# Mutating a minibinder against PqqD

The target is bacterial coenzyme PQQ synthesis protein D (PqqD).

Target sequence: MRPKRNPEVVWRVEEGMRELVWDRARKGEEYEDLAVLTLMIQGAIHQLNLVGAEVWTRINGINTAEKIAREVAALFETDPEEMERDVAQFLRDLGEKGWVILGASDASQGARWTTS

Starting binder: MSKVEKIVELVEEELKEEEERGEFYYNPFAVELSSEIRKEIEKLGLSEEEVFEVFRKKRKLMREISKRLEQ

All structures and binding changes here are computed predictions, not laboratory measurements.

## The binder's strand and its surroundings

Design 1 applies Phe29Gly/Ala30Tyr/Glu32Gly to the starting binder, which serves as the first reference (the best design so far). Phe29 lies in a loop, and Ala30 and Glu32 in the strand that follows. The starting binder cannot be placed reliably on the target, so their contacts are unknown. Summary for these mutations: a predicted setback. Placement stays uncertain. Two glycines may loosen the backbone, but no single mutation can be blamed.

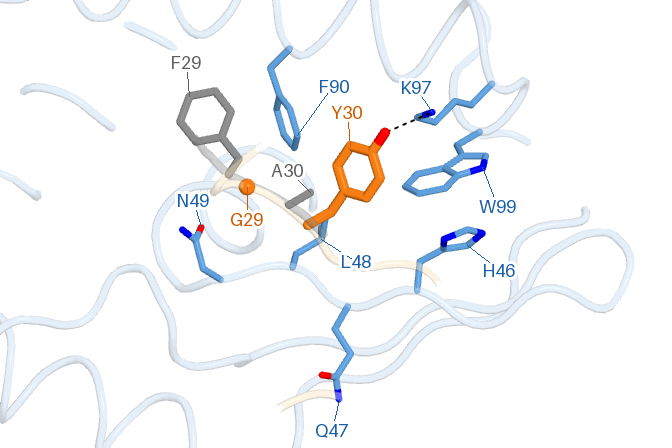
Phe29Gly and Ala30Tyr near target His46, Leu48, Phe90 and Trp99, with old side chains in gray, new ones in orange and target residues in blue. These views use one predicted model apiece and draw its polar contacts as dashes; a bond that most other predictions lack is treated as absent in the text.

Design 2 makes Val31Ser in the strand, where valine has no assignable partner. The predicted consequence is that binding worsens. The complex remains poorly defined. Serine has less preference for strands than the β-branched valine, which may account for the loss.

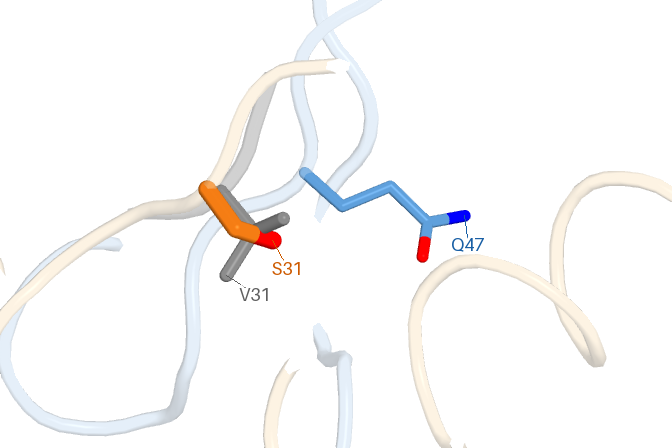
Val31Ser beside target Gln47.

Design 3 makes Arg63Lys in the binder's third helix, again without known contacts. The entry for Arg63Lys lists its predicted effect on binding as essentially null, and the reference stands. The exchange preserves a long, positive side chain and leaves the binding mode unresolved.

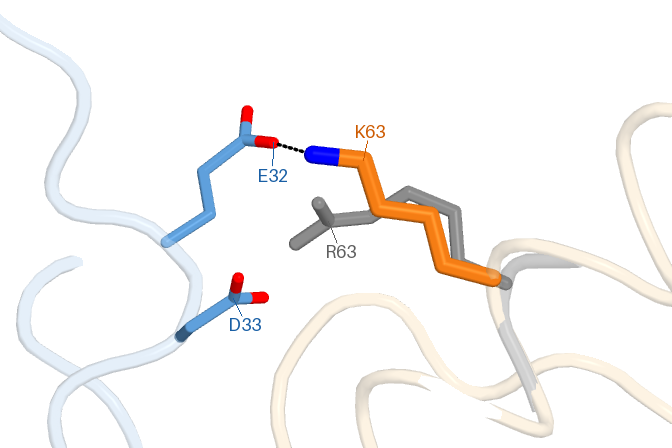
Arg63Lys with target Glu32 and Asp33.

Design 4 makes Arg38Trp in the second helix, where the arginine's partners are equally unclear. Should the binder carry Arg38Trp, its affinity is expected to hold about steady. Trading a charge for a large aromatic ring does not settle the binder on the target, and the mutation is dropped.

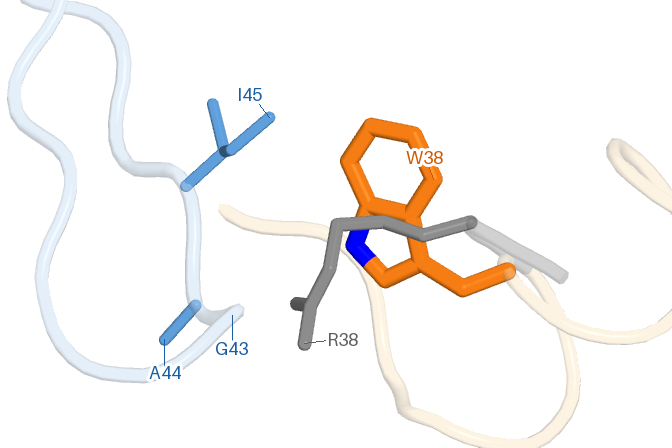
Arg38Trp with target Gly43, Ala44 and Ile45.

## The loop and its junction with the strand

Design 5 makes Tyr25Gln, replacing a loop aromatic of unknown contacts with a polar amide. Summary for Tyr25Gln: a roughly neutral change in the prediction. No dependable arrangement emerges to interpret, and Tyr25 stays.

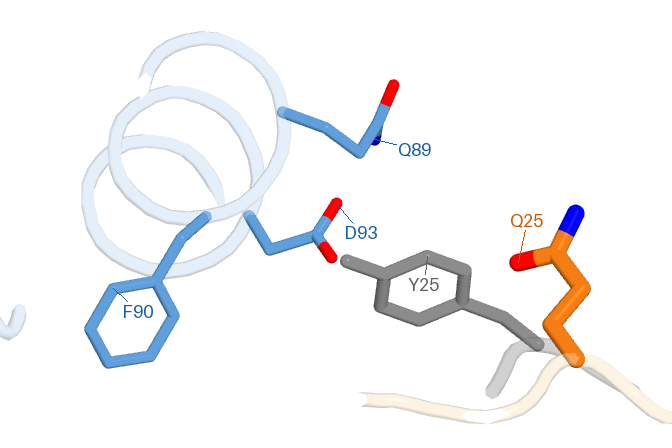
Tyr25Gln with target Gln89, Phe90 and Asp93.

Design 6 makes Phe29Ile, removing a loop ring whose partners are undefined. Here the computed consequence is that binding worsens. The binder's position is still doubtful. Since isoleucine is also hydrophobic, the size or flat shape of the ring may matter.

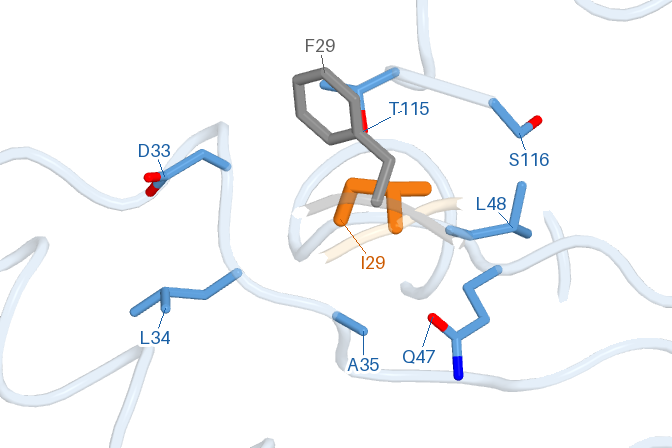
Phe29Ile, with the old binder overlaid on the new pose, near target Asp33, Leu34, Ala35, Gln47 and Leu48.

Design 7 replaces the same ring with a smaller branched side chain, Phe29Val. The entry for Phe29Val lists its predicted effect as unfavorable. There are no trustworthy contacts to explain it, though it agrees with the isoleucine result.

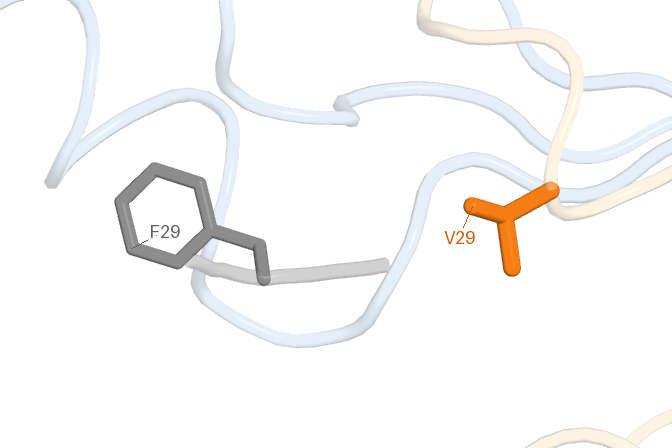
Phe29Val, with the old binder overlaid on the new pose and no target residue within drawing range.

Design 8 combines Tyr25Met/Glu32Ser/Phe52His, in the loop, strand and third helix respectively. None of the old residues has an established partner. With these mutations, the binder's predicted affinity stays about level. Its placement remains unresolved, opposing effects could be cancelling, and the starting binder is still the reference.

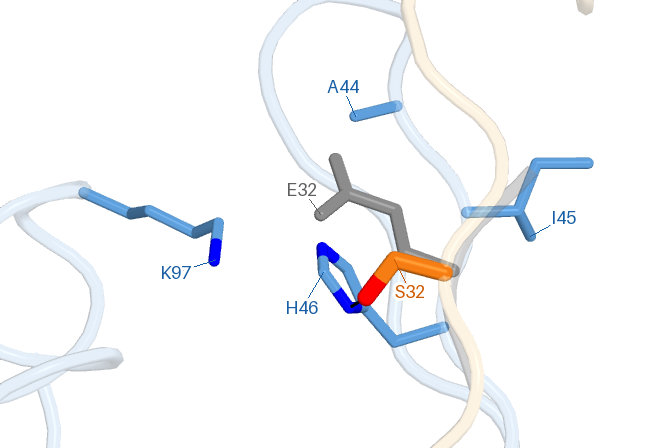
Glu32Ser with target Ala44, Ile45, His46 and Lys97.

Design 9 makes Ala30Leu, enlarging a strand methyl group that has no assignable contacts. Summary for Ala30Leu: a large predicted improvement, and this design becomes the reference. The binder now takes a well-defined position, with Leu30 resting against target Leu48 and Trp99. Leucine probably reaches a hydrophobic patch that alanine is too short to cover, anchoring the strand and the loop beside it.

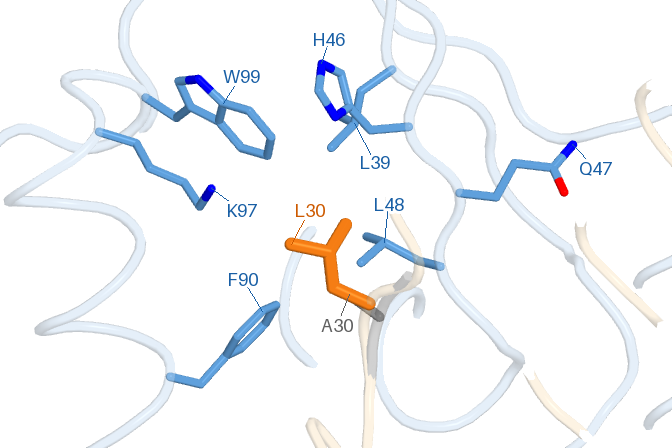
Ala30Leu among target Leu39, His46, Leu48, Phe90 and Trp99.

Design 10 adds Phe29Asp to the Leu30 binder. In the reference, Phe29 forms a main-chain hydrogen bond with target Asn49 and lies against target Val51, Gly52, Asp86 and Phe90. The modelled consequence is that binding worsens sharply. The binder loses its defined placement. A carboxylate is probably costly to bury in this largely nonpolar pocket, especially beside the negative charge of target Asp86.

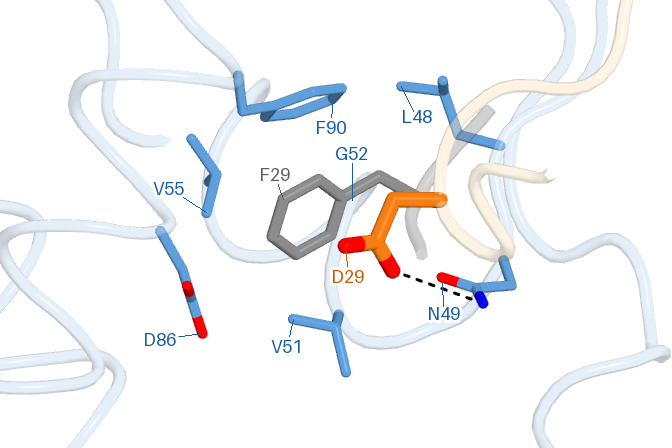
Phe29Asp with target Asn49, Val51, Gly52, Asp86 and Phe90.

## The strand and the third helix

Design 11 adds Glu32Thr/Arg59Ser/Glu70Lys to the Leu30 binder. Binder Glu32 touches and hydrogen-bonds to target His46 and forms a salt bridge with target Lys97. In the third helix, Arg59 leans on target Asp33, while Glu70 has no lasting contact. The entry for this combination lists its predicted effect as strongly favorable, and all three mutations join the reference.

Thr32 keeps both interactions with target His46 but gives up the salt bridge. Ser59 stays against target Asp33 and adds a hydrogen bond to it, and Lys70 finds no steady partner. Elsewhere, binder Leu33 gains a main-chain hydrogen bond with target Ile45, Leu30 reaches target His46, and Tyr25 hydrogen-bonds to target Asp93. Salt bridges from binder Glu48 to target Arg12 and from binder Arg63 to target Glu30 disappear, as does the contact of binder Phe55 with target His46. Threonine's preference for strands may improve the backbone pairing, but its share cannot be separated from that of the other mutations.

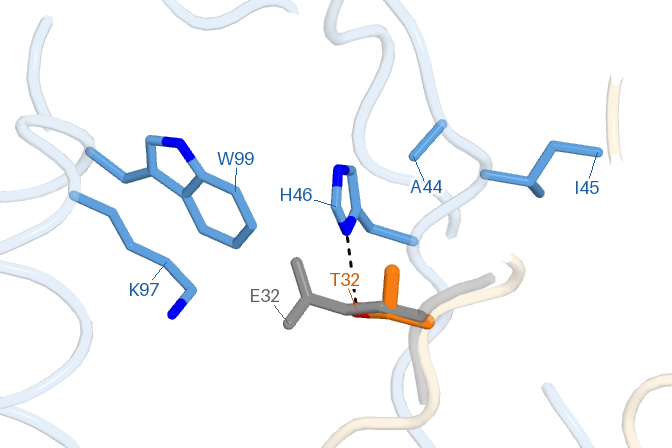
Glu32Thr with target Ile45, His46, Lys97 and Trp99.

Design 12 makes Thr32Ser, removing a methyl group from the residue that touches and hydrogen-bonds to target His46. Should the binder carry Thr32Ser, its affinity is predicted to fall. Serine retains both interactions, but binder Leu33 loses its main-chain bond to target Ile45, Leu30 leaves target His46, and Phe29 leaves target Met83. New contacts from binder Phe55 to target His46 and from binder Lys60 to target Asp33 do not compensate. Threonine's branching probably helps hold the strand in its pairing conformation.

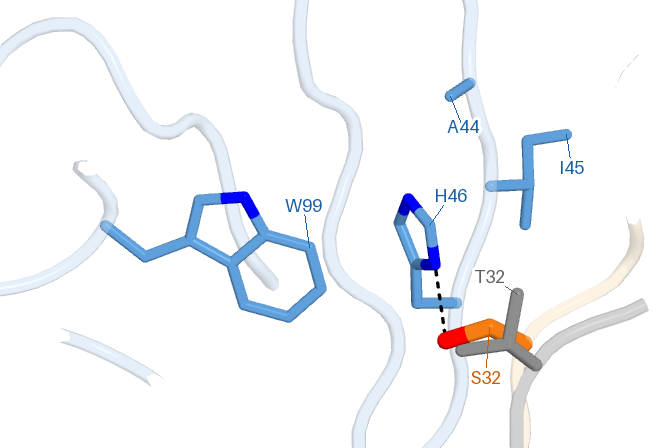
Thr32Ser with target Ala44, Ile45, His46 and Trp99.

Design 13 makes Lys60Glu, reversing the charge of a third-helix residue that rests on target Asp33. Summary for Lys60Glu: a predicted improvement, carried forward as the new reference. Glu60 only grazes target Asp33, and binder Leu30 loses contact with target Trp99. These contacts do not explain the gain, since charge alone would favor lysine beside an aspartate.

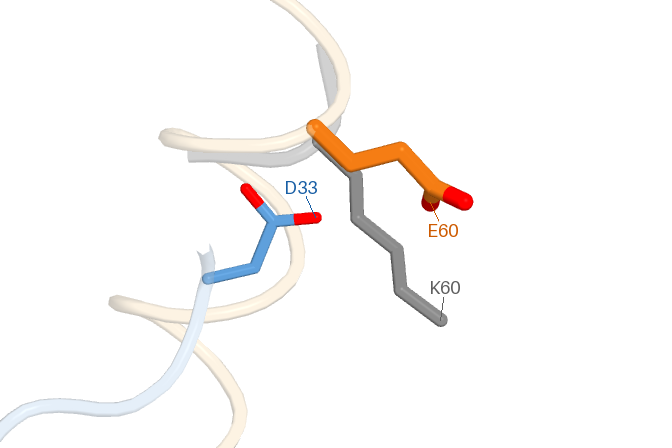
Lys60Glu beside target Asp33.

## The loop's pocket and the paired strand

Design 14 makes Phe29Trp. The reference phenylalanine sits among target Val51, Gly52, Met83, Asp86, Val87 and Phe90, with its backbone bonded to target Asn49. The predicted consequence is that binding roughly holds, so Phe29 stays. Tryptophan keeps those contacts and also presses against target Asn49 and Val55.

Around it, binder Leu30 shifts from target His46 to Trp99, and binder Phe55 gains target Ile45 and His46. Binder Tyr25 and Leu33 lose their packing against target Gln89 and Ile45, respectively. The pocket appears to accept a larger ring, with gains and losses that roughly balance.

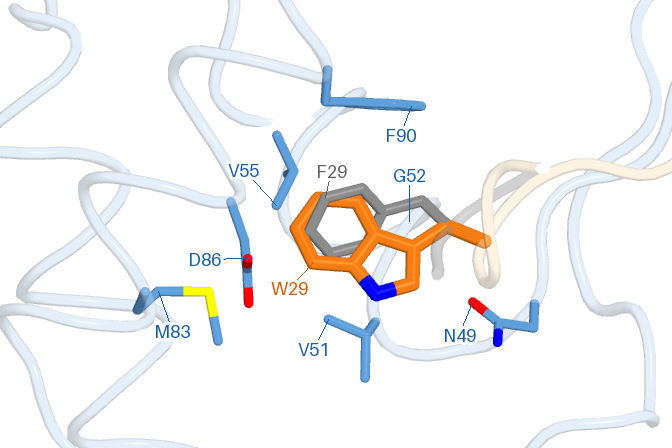
Phe29Trp among target Asn49, Val51, Val55, Met83 and Phe90.

Design 15 makes Leu33Phe in the strand, where leucine both lies against target Ile45 and pairs with its backbone. The entry for Leu33Phe lists its computed effect as strongly unfavorable. Phenylalanine makes only glancing contact with target Ile45, and the main-chain bond is gone. Binder Leu30 shifts from target His46 to Trp99, and binder Glu60 comes up against the like charge of target Asp33. The rigid ring probably fits poorly here and pries this end of the strand away.

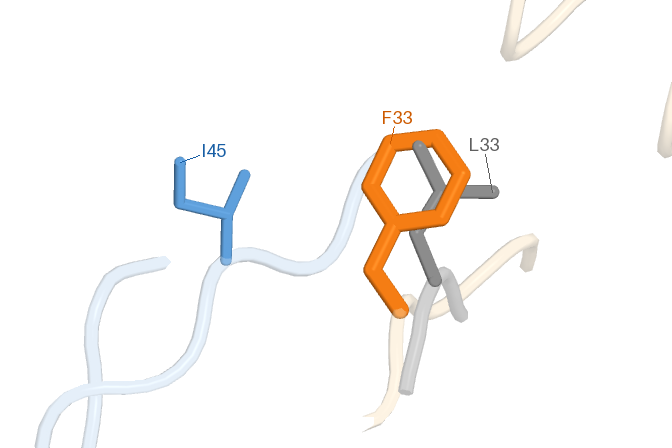
Leu33Phe beside target Ile45.

Design 16 makes Phe29Met, putting a flexible chain in place of the ring that spans the pocket from target Val51 to Met83 and Phe90. Should the binder carry Phe29Met, its affinity is expected to fall steeply. Methionine keeps the backbone bond to target Asn49 and touches target Val51, Gly52 and Phe90, but misses Met83, Asp86 and Val87. The shifts elsewhere resemble those seen with tryptophan, so incomplete filling of the pocket is the likelier cause.

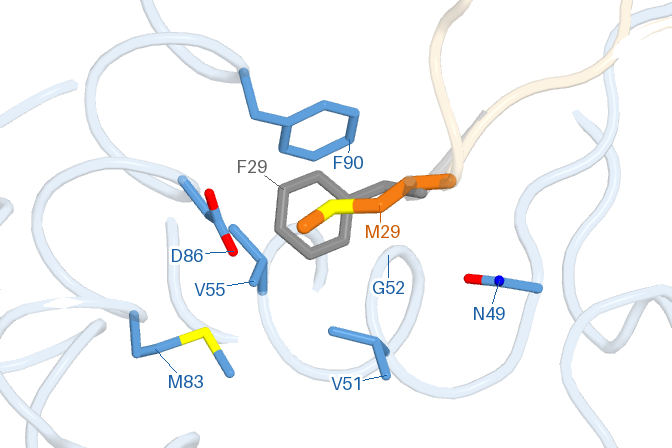
Phe29Met with target Val51, Gly52, Met83, Asp86 and Phe90.

Design 17 makes Phe29Gly on its own, removing the side chain from that same pocket. Summary for Phe29Gly: a large predicted setback. Of this residue's contacts, only the main-chain bond to target Asn49 survives. That bond appears insufficient without side-chain packing, and glycine may also make the loop more mobile.

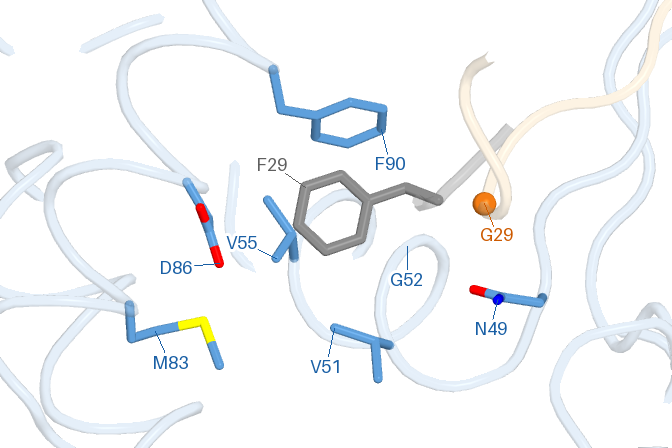
Phe29Gly with target Asn49, Val51, Met83 and Phe90.

Design 18 combines Asn27Ile/Phe29Tyr/Val31Gln. In the reference loop, Asn27 brushes target Phe90 and Asp93 and Phe29 fills its pocket, while Val31 in the strand pairs with the backbone of target Gln47. The modelled consequence is that binding worsens greatly.

Ile27 sits more firmly against target Phe90 and Asp93, and Gln31 keeps the backbone pairing. Tyr29 retains target Asn49, Val51, Gly52 and Phe90 but loses Met83, Asp86 and Val87, and binder Pro28 loses its backbone hydrogen bond to target Asn49. The tyrosine hydroxyl may suit the pocket poorly, though either accompanying mutation could also displace the loop.

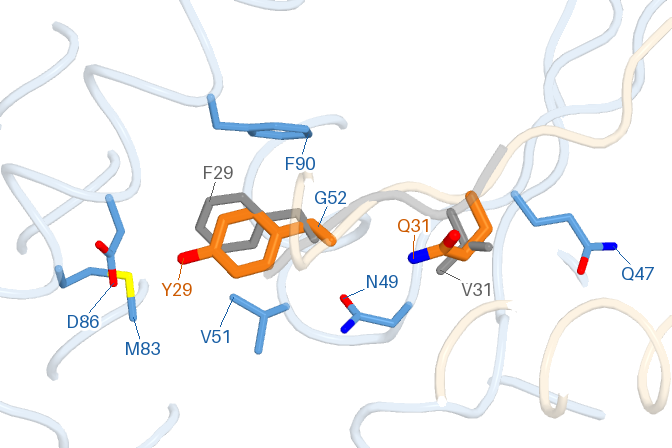
Phe29Tyr and Val31Gln with target Gln47, Asn49, Val51, Met83 and Phe90.

## The whole interface

The best design overall is design 13, which carries Ala30Leu/Glu32Thr/Arg59Ser/Lys60Glu/Glu70Lys. It is predicted to bind far better than the starting binder, with a confidently modelled interface.

Final sequence: MSKVEKIVELVEEELKEEEERGEFYYNPFLVTLSSEIRKEIEKLGLSEEEVFEVFRKKSELMREISKRLKQ

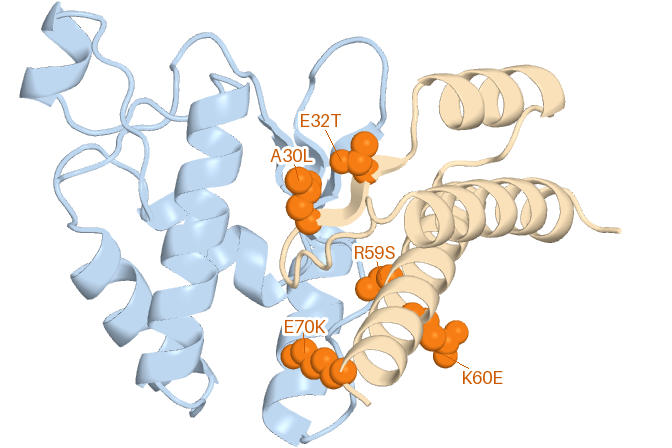
The final complex, with the target in pale blue, the binder in pale orange and side chains that differ from the start as orange spheres.

The predictions favor a binder whose residues 29 to 33 run along the target's strand, with main-chain hydrogen bonds from binder Phe29, Val31 and Leu33 to target Asn49, Gln47 and Ile45, respectively. Position 29 needs a large, nonpolar aromatic side chain, either phenylalanine or tryptophan. Position 30 favors leucine over alanine, lying against target His46, Gln47 and Leu48. The β-branched valine at 31 and threonine at 32 each outperform serine, and position 33 favors leucine over phenylalanine.

The binder's helices extend the modelled interface. Arg38 hydrogen-bonds to the backbone of target Ala44, and Glu48 forms a salt bridge with target Arg12 in the final complex. Phe52 covers target Glu14, Met17 and Ala35, while Phe55 and Arg56 lie on target Asp33 and Leu34. Ser59 and Arg63 give target Asp33 a hydrogen bond and a salt bridge, although the individual value of these helix contacts is not established. Glutamate is preferred to lysine at binder position 60 for reasons that remain unclear.

The predictions argue against small, aliphatic or acidic residues at binder position 29, and tyrosine there is suspect but untested alone. They also disfavor changes that weaken the backbone pairing with target Ile45, whether by trimming Thr32 to serine or by enlarging Leu33 to phenylalanine.